# Nanobody recognition of a DUF424 family protein

The target was a DUF424 family protein from Candidatus Aenigmatarchaeota archaeon, possibly a single domain of it. Its binding site consisted mainly of strands, together with neighbouring loops and a short helical stretch. The binder was a 121-residue nanobody.

Target sequence: MHVTEFCYQTYEIQGETVLAICDADIAGRAFRQDDIVLDAKRSFYCSKECGPIKAKRLFEQATIINATGVRAVALLVEQGLADKERVLVVEGVPHAQMVKLE

Starting nanobody: QVQLVESGGGLVQAGGSLRLSCAASGFSFRRSITYWYRQAPGKEREWVAAINGFSDSTRYADSVKGRFTISRDNAKNTVYLQMNSLKPEDTAVYYCNVLKLSFNSPPARYWGQGTQVTVSA

Structure prediction before any mutation:
């Protein structure tokens, strides 16, 4: 596979380091179920691209993570940063957010 | 238009109790993280307690553990800080702070105007 796995963007907002990350292959798509819209906007998620190794380091640096996509959410769960039972799924696309309360 | 209004502050003797309220309009506490901060004169604002609106998990600063309890009332869209066994060192302006999470955009942080708590010896 020659496709970069993730796209991401970081934000510094009032003392929080926010990581927005999504699977690269769903970037720019929107998913709808009931009254929920999950929009993987490139303007929000995709300033840069990375693989799983860089993604894990970005997870360590972030205080808030917004992850969309099967691979991004699975990686977040594998790292113990999200509870599988609290993952939102919209049209089969998972979404999870993590906030470090330390 | 998000608005946060704190209430419940006042003057109380050491050992007493107060309950602070933070009432919200323009969003739901269920999709946000709510914090209480406090600031004493001449000191930096410090974190006191937090409640995760998704999980209802709570966290406390070491200085208030066992004395303060943060809770949420969904029907009233209000977060509370129950403060027991108050000490003069708890004297400060207490601020409600909300971190509103969104699916498709960066989170936004909102502050209330604060409520004064004064604990006399």

All structures and binding effects described here were computed rather than measured. Residues are numbered sequentially along each chain, without an antibody numbering scheme. Each mutant was made from, and compared with, the best design so far, called the baseline.

## S105V

S105V, in CDR3, was predicted to be harmful. Serine and valine alike only grazed target Phe44, but the neighbouring binder Asn104 lost its hydrogen bonds to target Val37, Asp39 and Lys41. The branched side chain may have disturbed the loop's shape.

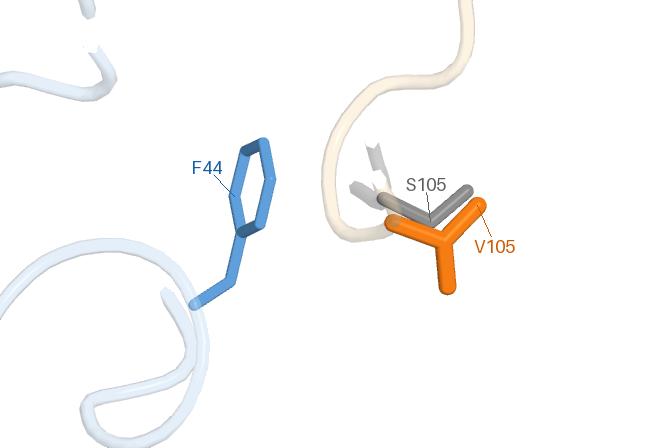
S105V beside target Phe44, with the old side chain gray, the new one orange and target residues blue. In every panel, a dashed line is a polar contact in that particular model; the text follows the consensus of the predictions, so the two can differ.

## P106M

P106M was predicted to be harmless, and the baseline stayed. Methionine preserved this CDR3 proline's packing against target Tyr11 and Phe44 and also reached Ile13 and Val18. The wider contact brought no advantage, perhaps because a flexible side chain had replaced a rigid ring.

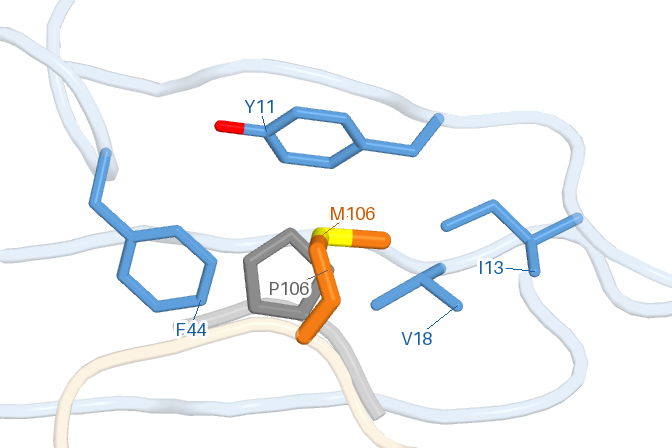
P106M with target Tyr11, Ile13, Val18 and Phe44.

## I33M, L101D and R109K

With I33M, L101D and R109K together, the nanobody was far less likely to bind, by the model, and no reliable complex emerged. In the baseline, CDR1 Ile33 lay against target Val99, CDR3 Leu101 against target Gln97, and CDR3 Arg109 formed a salt bridge with target Glu16. Burying aspartate in place of leucine could be costly, but no single mutation could be blamed.

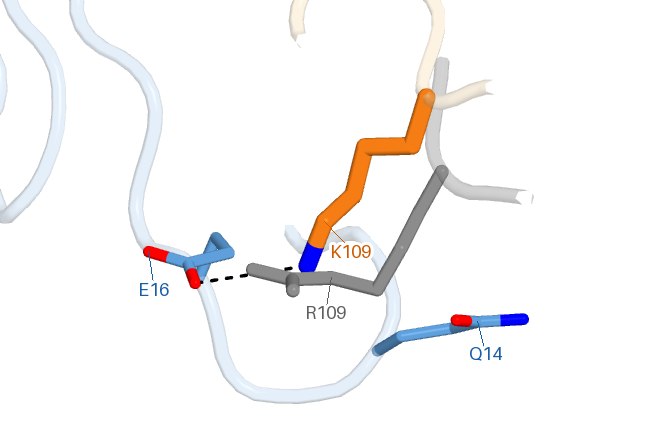
R109K with target Gln14 and Glu16.

## R109K

R109K alone was predicted to be helpful and became the baseline. Lysine kept the packing against target Gln14 but lacked arginine's salt bridge to Glu16, so the contacts did not explain the gain. It did suggest that the preceding mutant's loss involved I33M, L101D or both.

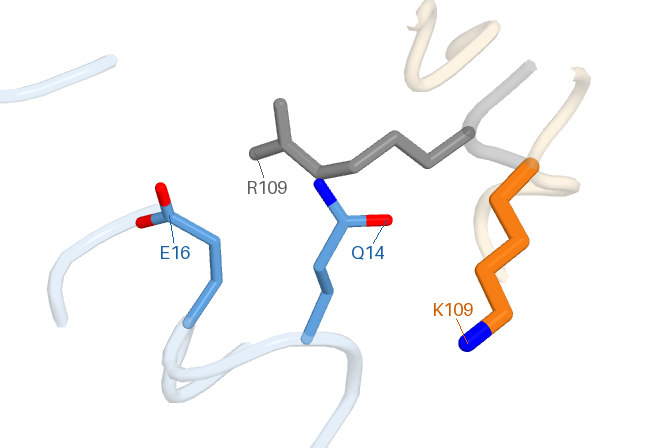
R109K beside target Gln14 and Glu16.

## Y35H, S57G and L99K

The combination of Y35H, S57G and L99K was predicted to be very harmful, leaving no dependable binding arrangement. CDR1 Tyr35 had hydrogen-bonded to target Glu16, CDR2 Ser57 had touched target Leu101, and CDR3 Leu99 had rested on target Ile13. A charge on that nonpolar surface was one plausible, unisolated cause.

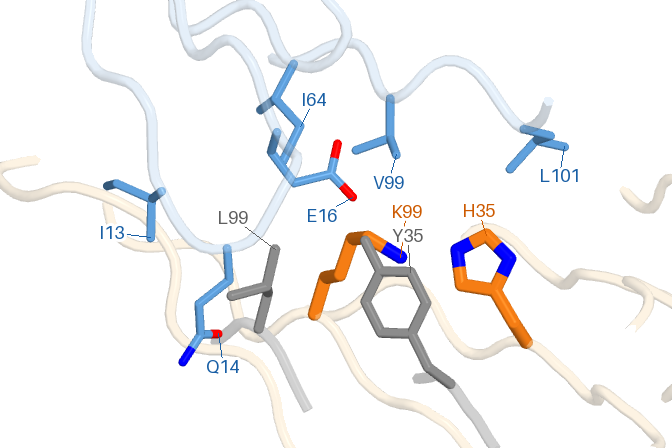
L99K and Y35H with target Ile13, Glu16, Ile64, Val99 and Leu101.

## N97L, L99I and P107N

Binding was also far less likely, by the model, with N97L, L99I and P107N, all in CDR3. The mutant could not be placed with confidence. It had given up the amide that bonded to target Gln14, reshaped the side chain against Ile13, and put a polar group where proline met Val18. Any of these might have mattered.

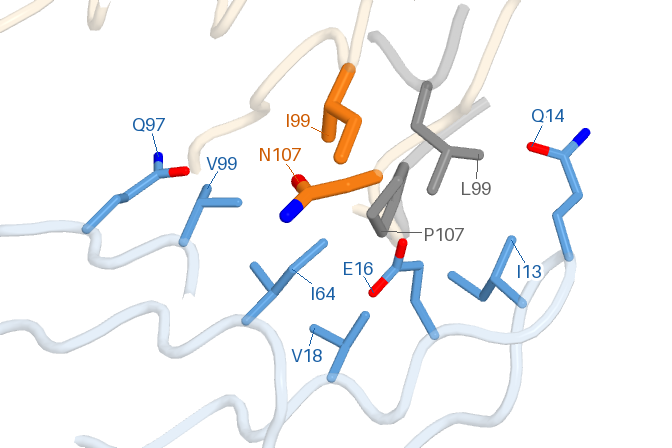
L99I and P107N with target Ile13, Val18, Ile64 and Val99.

## N104I

N104I was predicted to be very harmful. The CDR3 asparagine had hydrogen-bonded to the backbone of target Val37 and Asp39, and through its own backbone to Lys41. Isoleucine merely packed against Asp39 and Lys41, and binder Phe103 lost its backbone bond to target Asn66. Exposed backbone groups need polar partners, so the amide probably anchored this part of the loop.

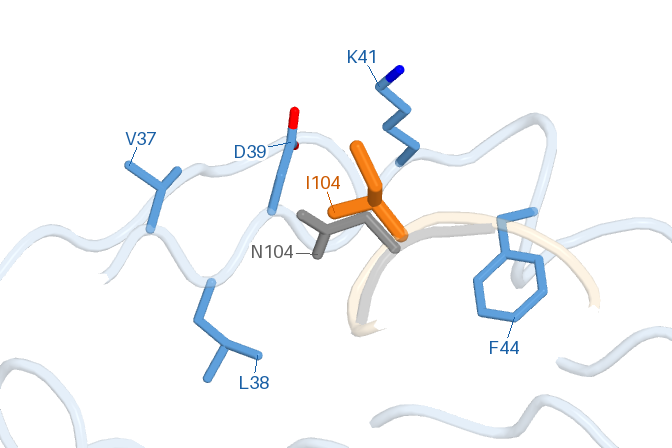
N104I with target Val37, Leu38, Asp39 and Lys41.

## F54L, R59S and P107V

F54L and R59S in CDR2, with P107V in CDR3, made binding far less likely, by the model. Leucine retained phenylalanine's contact with target Gln97 but not Val99, serine packed on target Leu101, and valine met target Ile64 rather than Val18. Binder Tyr35 and Asn52 also lost hydrogen bonds, suggesting a broader shift in the fit that could not be assigned to one mutation.

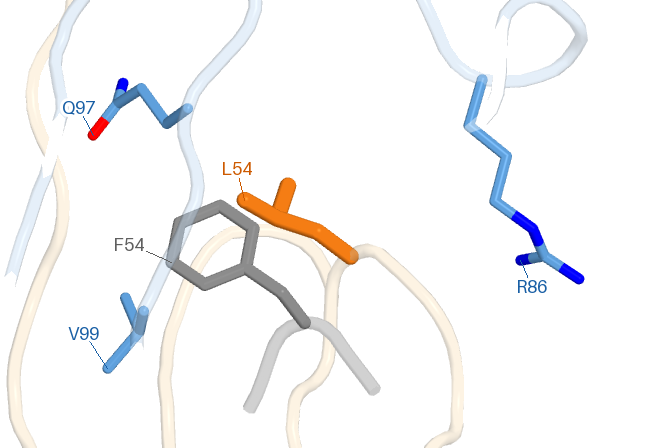
F54L with target Arg86, Gln97 and Val99.

## K109Y

K109Y was predicted to be harmful. Tyrosine lay against target Ile13, whereas lysine had met Gln14, and binder Asn104 lost its bond to target Lys41. Removing a positive charge near target Glu16 may have contributed, although this baseline showed no salt bridge there.

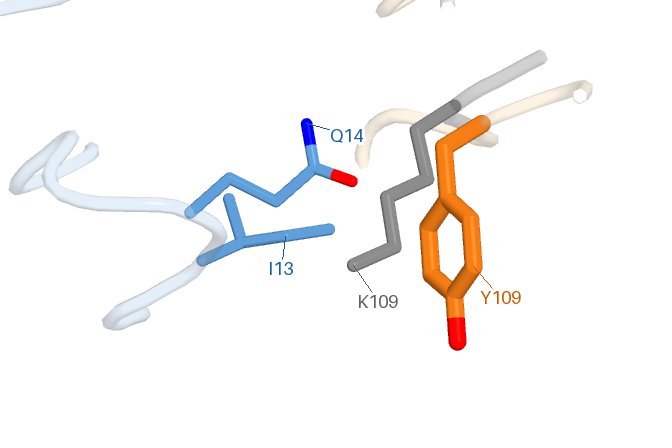
K109Y with target Ile13 and Gln14.

## Y35R

The CDR1 mutation Y35R was predicted to be helpful and was carried forward. Tyrosine's hydrogen bond to target Glu16 became a salt bridge, and arginine also bonded to the backbone of target Lys100 and Leu101. Its long, charged side chain apparently tied these segments together. Binder Ile33 and Ala50 gained packing on target Leu101, and framework Trp47 on target Glu102, although binder Asn52 lost its hold on target Val99.

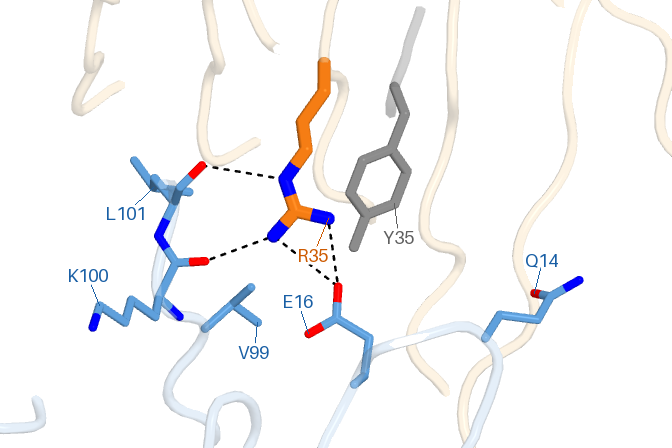
Y35R with target Glu16, Lys100 and Leu101.

## N104R, P107L and K109F

Together, N104R, P107L and K109F were predicted to be very harmful, and no credible complex was obtained. They removed the amide bonded to the target backbone, the proline against target Val18, and a lysine that now formed a salt bridge with target Glu16. The result echoed the single mutations at 104 and 109 without separating their effects.

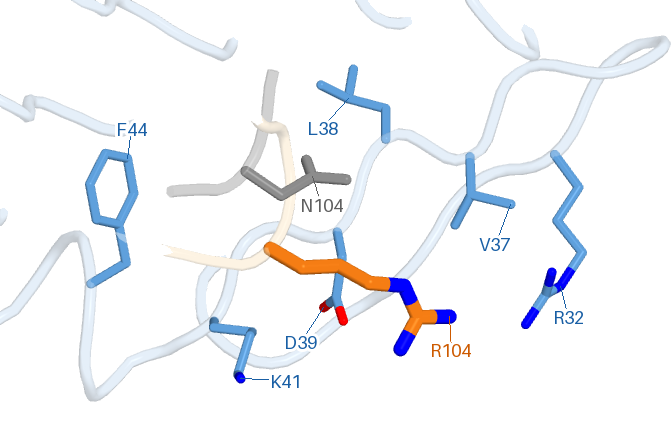
N104R with target Val37, Leu38, Asp39 and Lys41.

## R30S, S55T and F103I

The mutant carrying R30S, S55T and F103I was more likely to bind, by the model, and became the baseline. CDR1 position 30 made no stable contact before or after, and threonine at CDR2 position 55 packed on target Arg86 as serine had. In CDR3, Ile103 kept the packing on target Leu88 and His95 and the backbone bond to Asn66, but lost contact with Ile36, Leu38 and Tyr45. The contacts offered no clear reason for the gain, and the credit could not be divided.

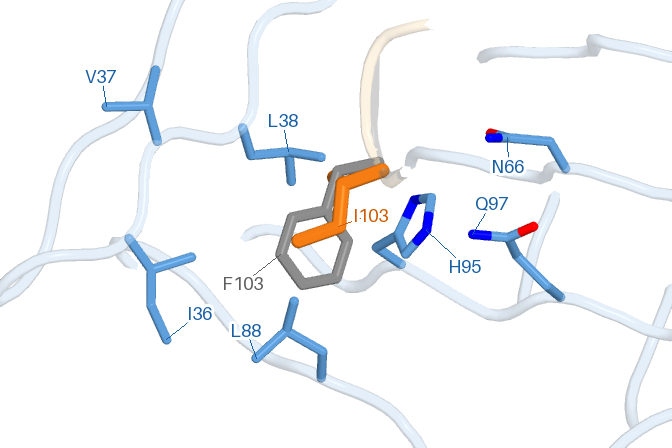
F103I with target Ile36, Leu38, Asn66, Leu88 and His95.

## R35Y

The reversion R35Y was predicted to be very harmful. Tyrosine offered only a hydrogen bond to target Glu16, without the salt bridge or the bonds to the Lys100 and Leu101 backbone. The added packing by binder Ile33, Trp47 and Ala50 vanished too, supporting the inference that arginine organised this region.

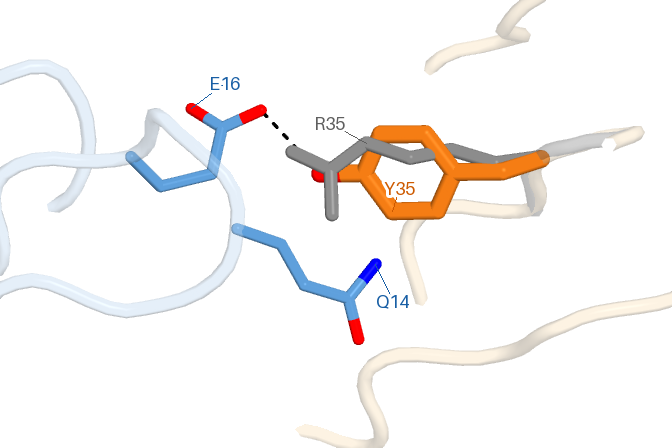
R35Y with target Gln14 and Glu16, the old binder laid onto the new pose.

## I33V

I33V was predicted to be harmless but was not adopted. Valine covered target Val99 and Leu101 as isoleucine had, suggesting that either branched hydrophobic side chain sufficed.

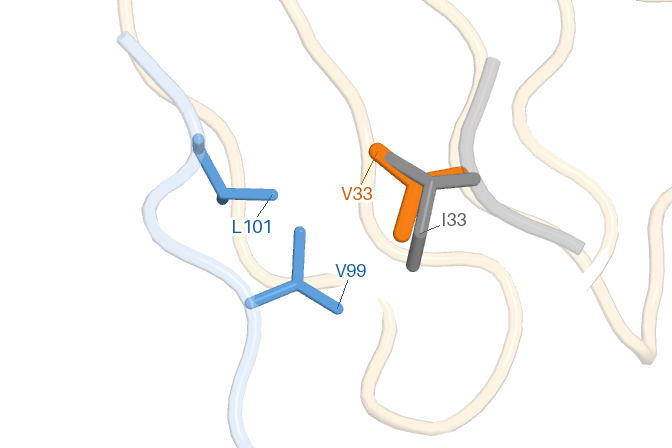
I33V with target Val99 and Leu101.

## I103L, P106M and K109G

By the model, I103L, P106M and K109G together made binding less likely. Leucine added contact with target Leu38 and methionine with target Ile13. Glycine, however, offered only a backbone bond to target Gln14, losing lysine's packing and its salt bridge to Glu16. Since P106M had been neutral earlier, that loss was a reasonable suspect, though I103L was never tested alone.

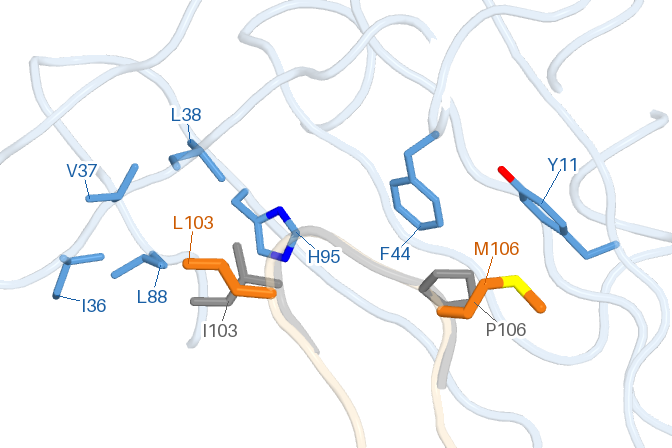
I103L and P106M with target Tyr11, Leu38, Phe44, Leu88 and His95.

## S105G

S105G was predicted to be harmless, and the baseline was unchanged. Glycine only brushed target Phe44 and Asn66, and binder Asn104 kept its hydrogen bonds. Set beside the valine mutant, this suggested that smallness mattered more here than serine's hydroxyl.

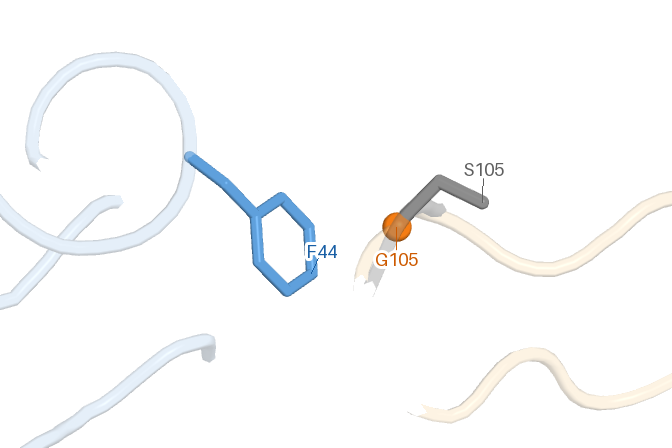
S105G beside target Phe44.

## The final design

The best design carried R30S, Y35R, S55T, F103I and R109K. Its interface was confidently modelled, and it was predicted to be far more likely to bind than the starting nanobody.

Final sequence: QVQLVESGGGLVQAGGSLRLSCAASGFSFSRSITRWYRQAPGKEREWVAAINGFTDSTRYADSVKGRFTISRDNAKNTVYLQMNSLKPEDTAVYYCNVLKLSINSPPAKYWGQGTQVTVSA

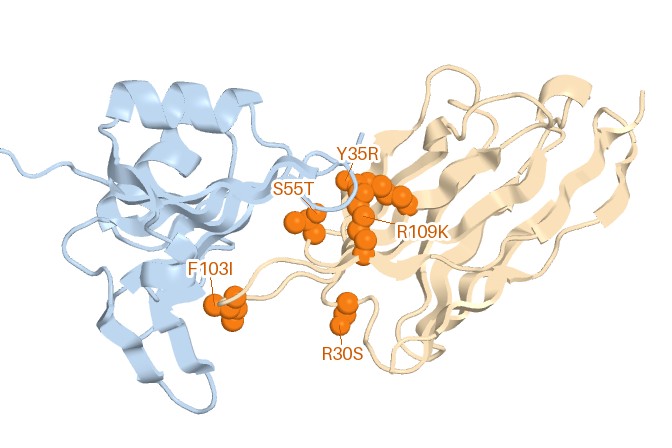
The final complex, with the target pale blue, the binder pale orange and side chains that differ from the start as orange spheres.

## What the target wants from a binder

The predictions favored polar anchors alongside hydrophobic packing. The clearest anchors were binder Arg35, linking target Glu16 to the Lys100 and Leu101 backbone, and binder Asn104, bonded to the backbone of target Val37 and Asp39. Lysine was preferred at binder position 109, beside target Gln14 and Glu16, while the backbone of binder residues 102 and 103 engaged target Asn66.

The modelled packing came from isoleucine or valine at binder position 33, leucines at 99 and 101, and a hydrophobic residue at 103 against target Leu88 and His95. Proline or methionine suited position 106, and serine or glycine position 105.

The predictions disfavored tyrosine at binder position 35 or 109, isoleucine at 104 and valine at 105. Charges at 99 or 101 and replacements of Pro107 also appeared risky, although these were tested only in combinations.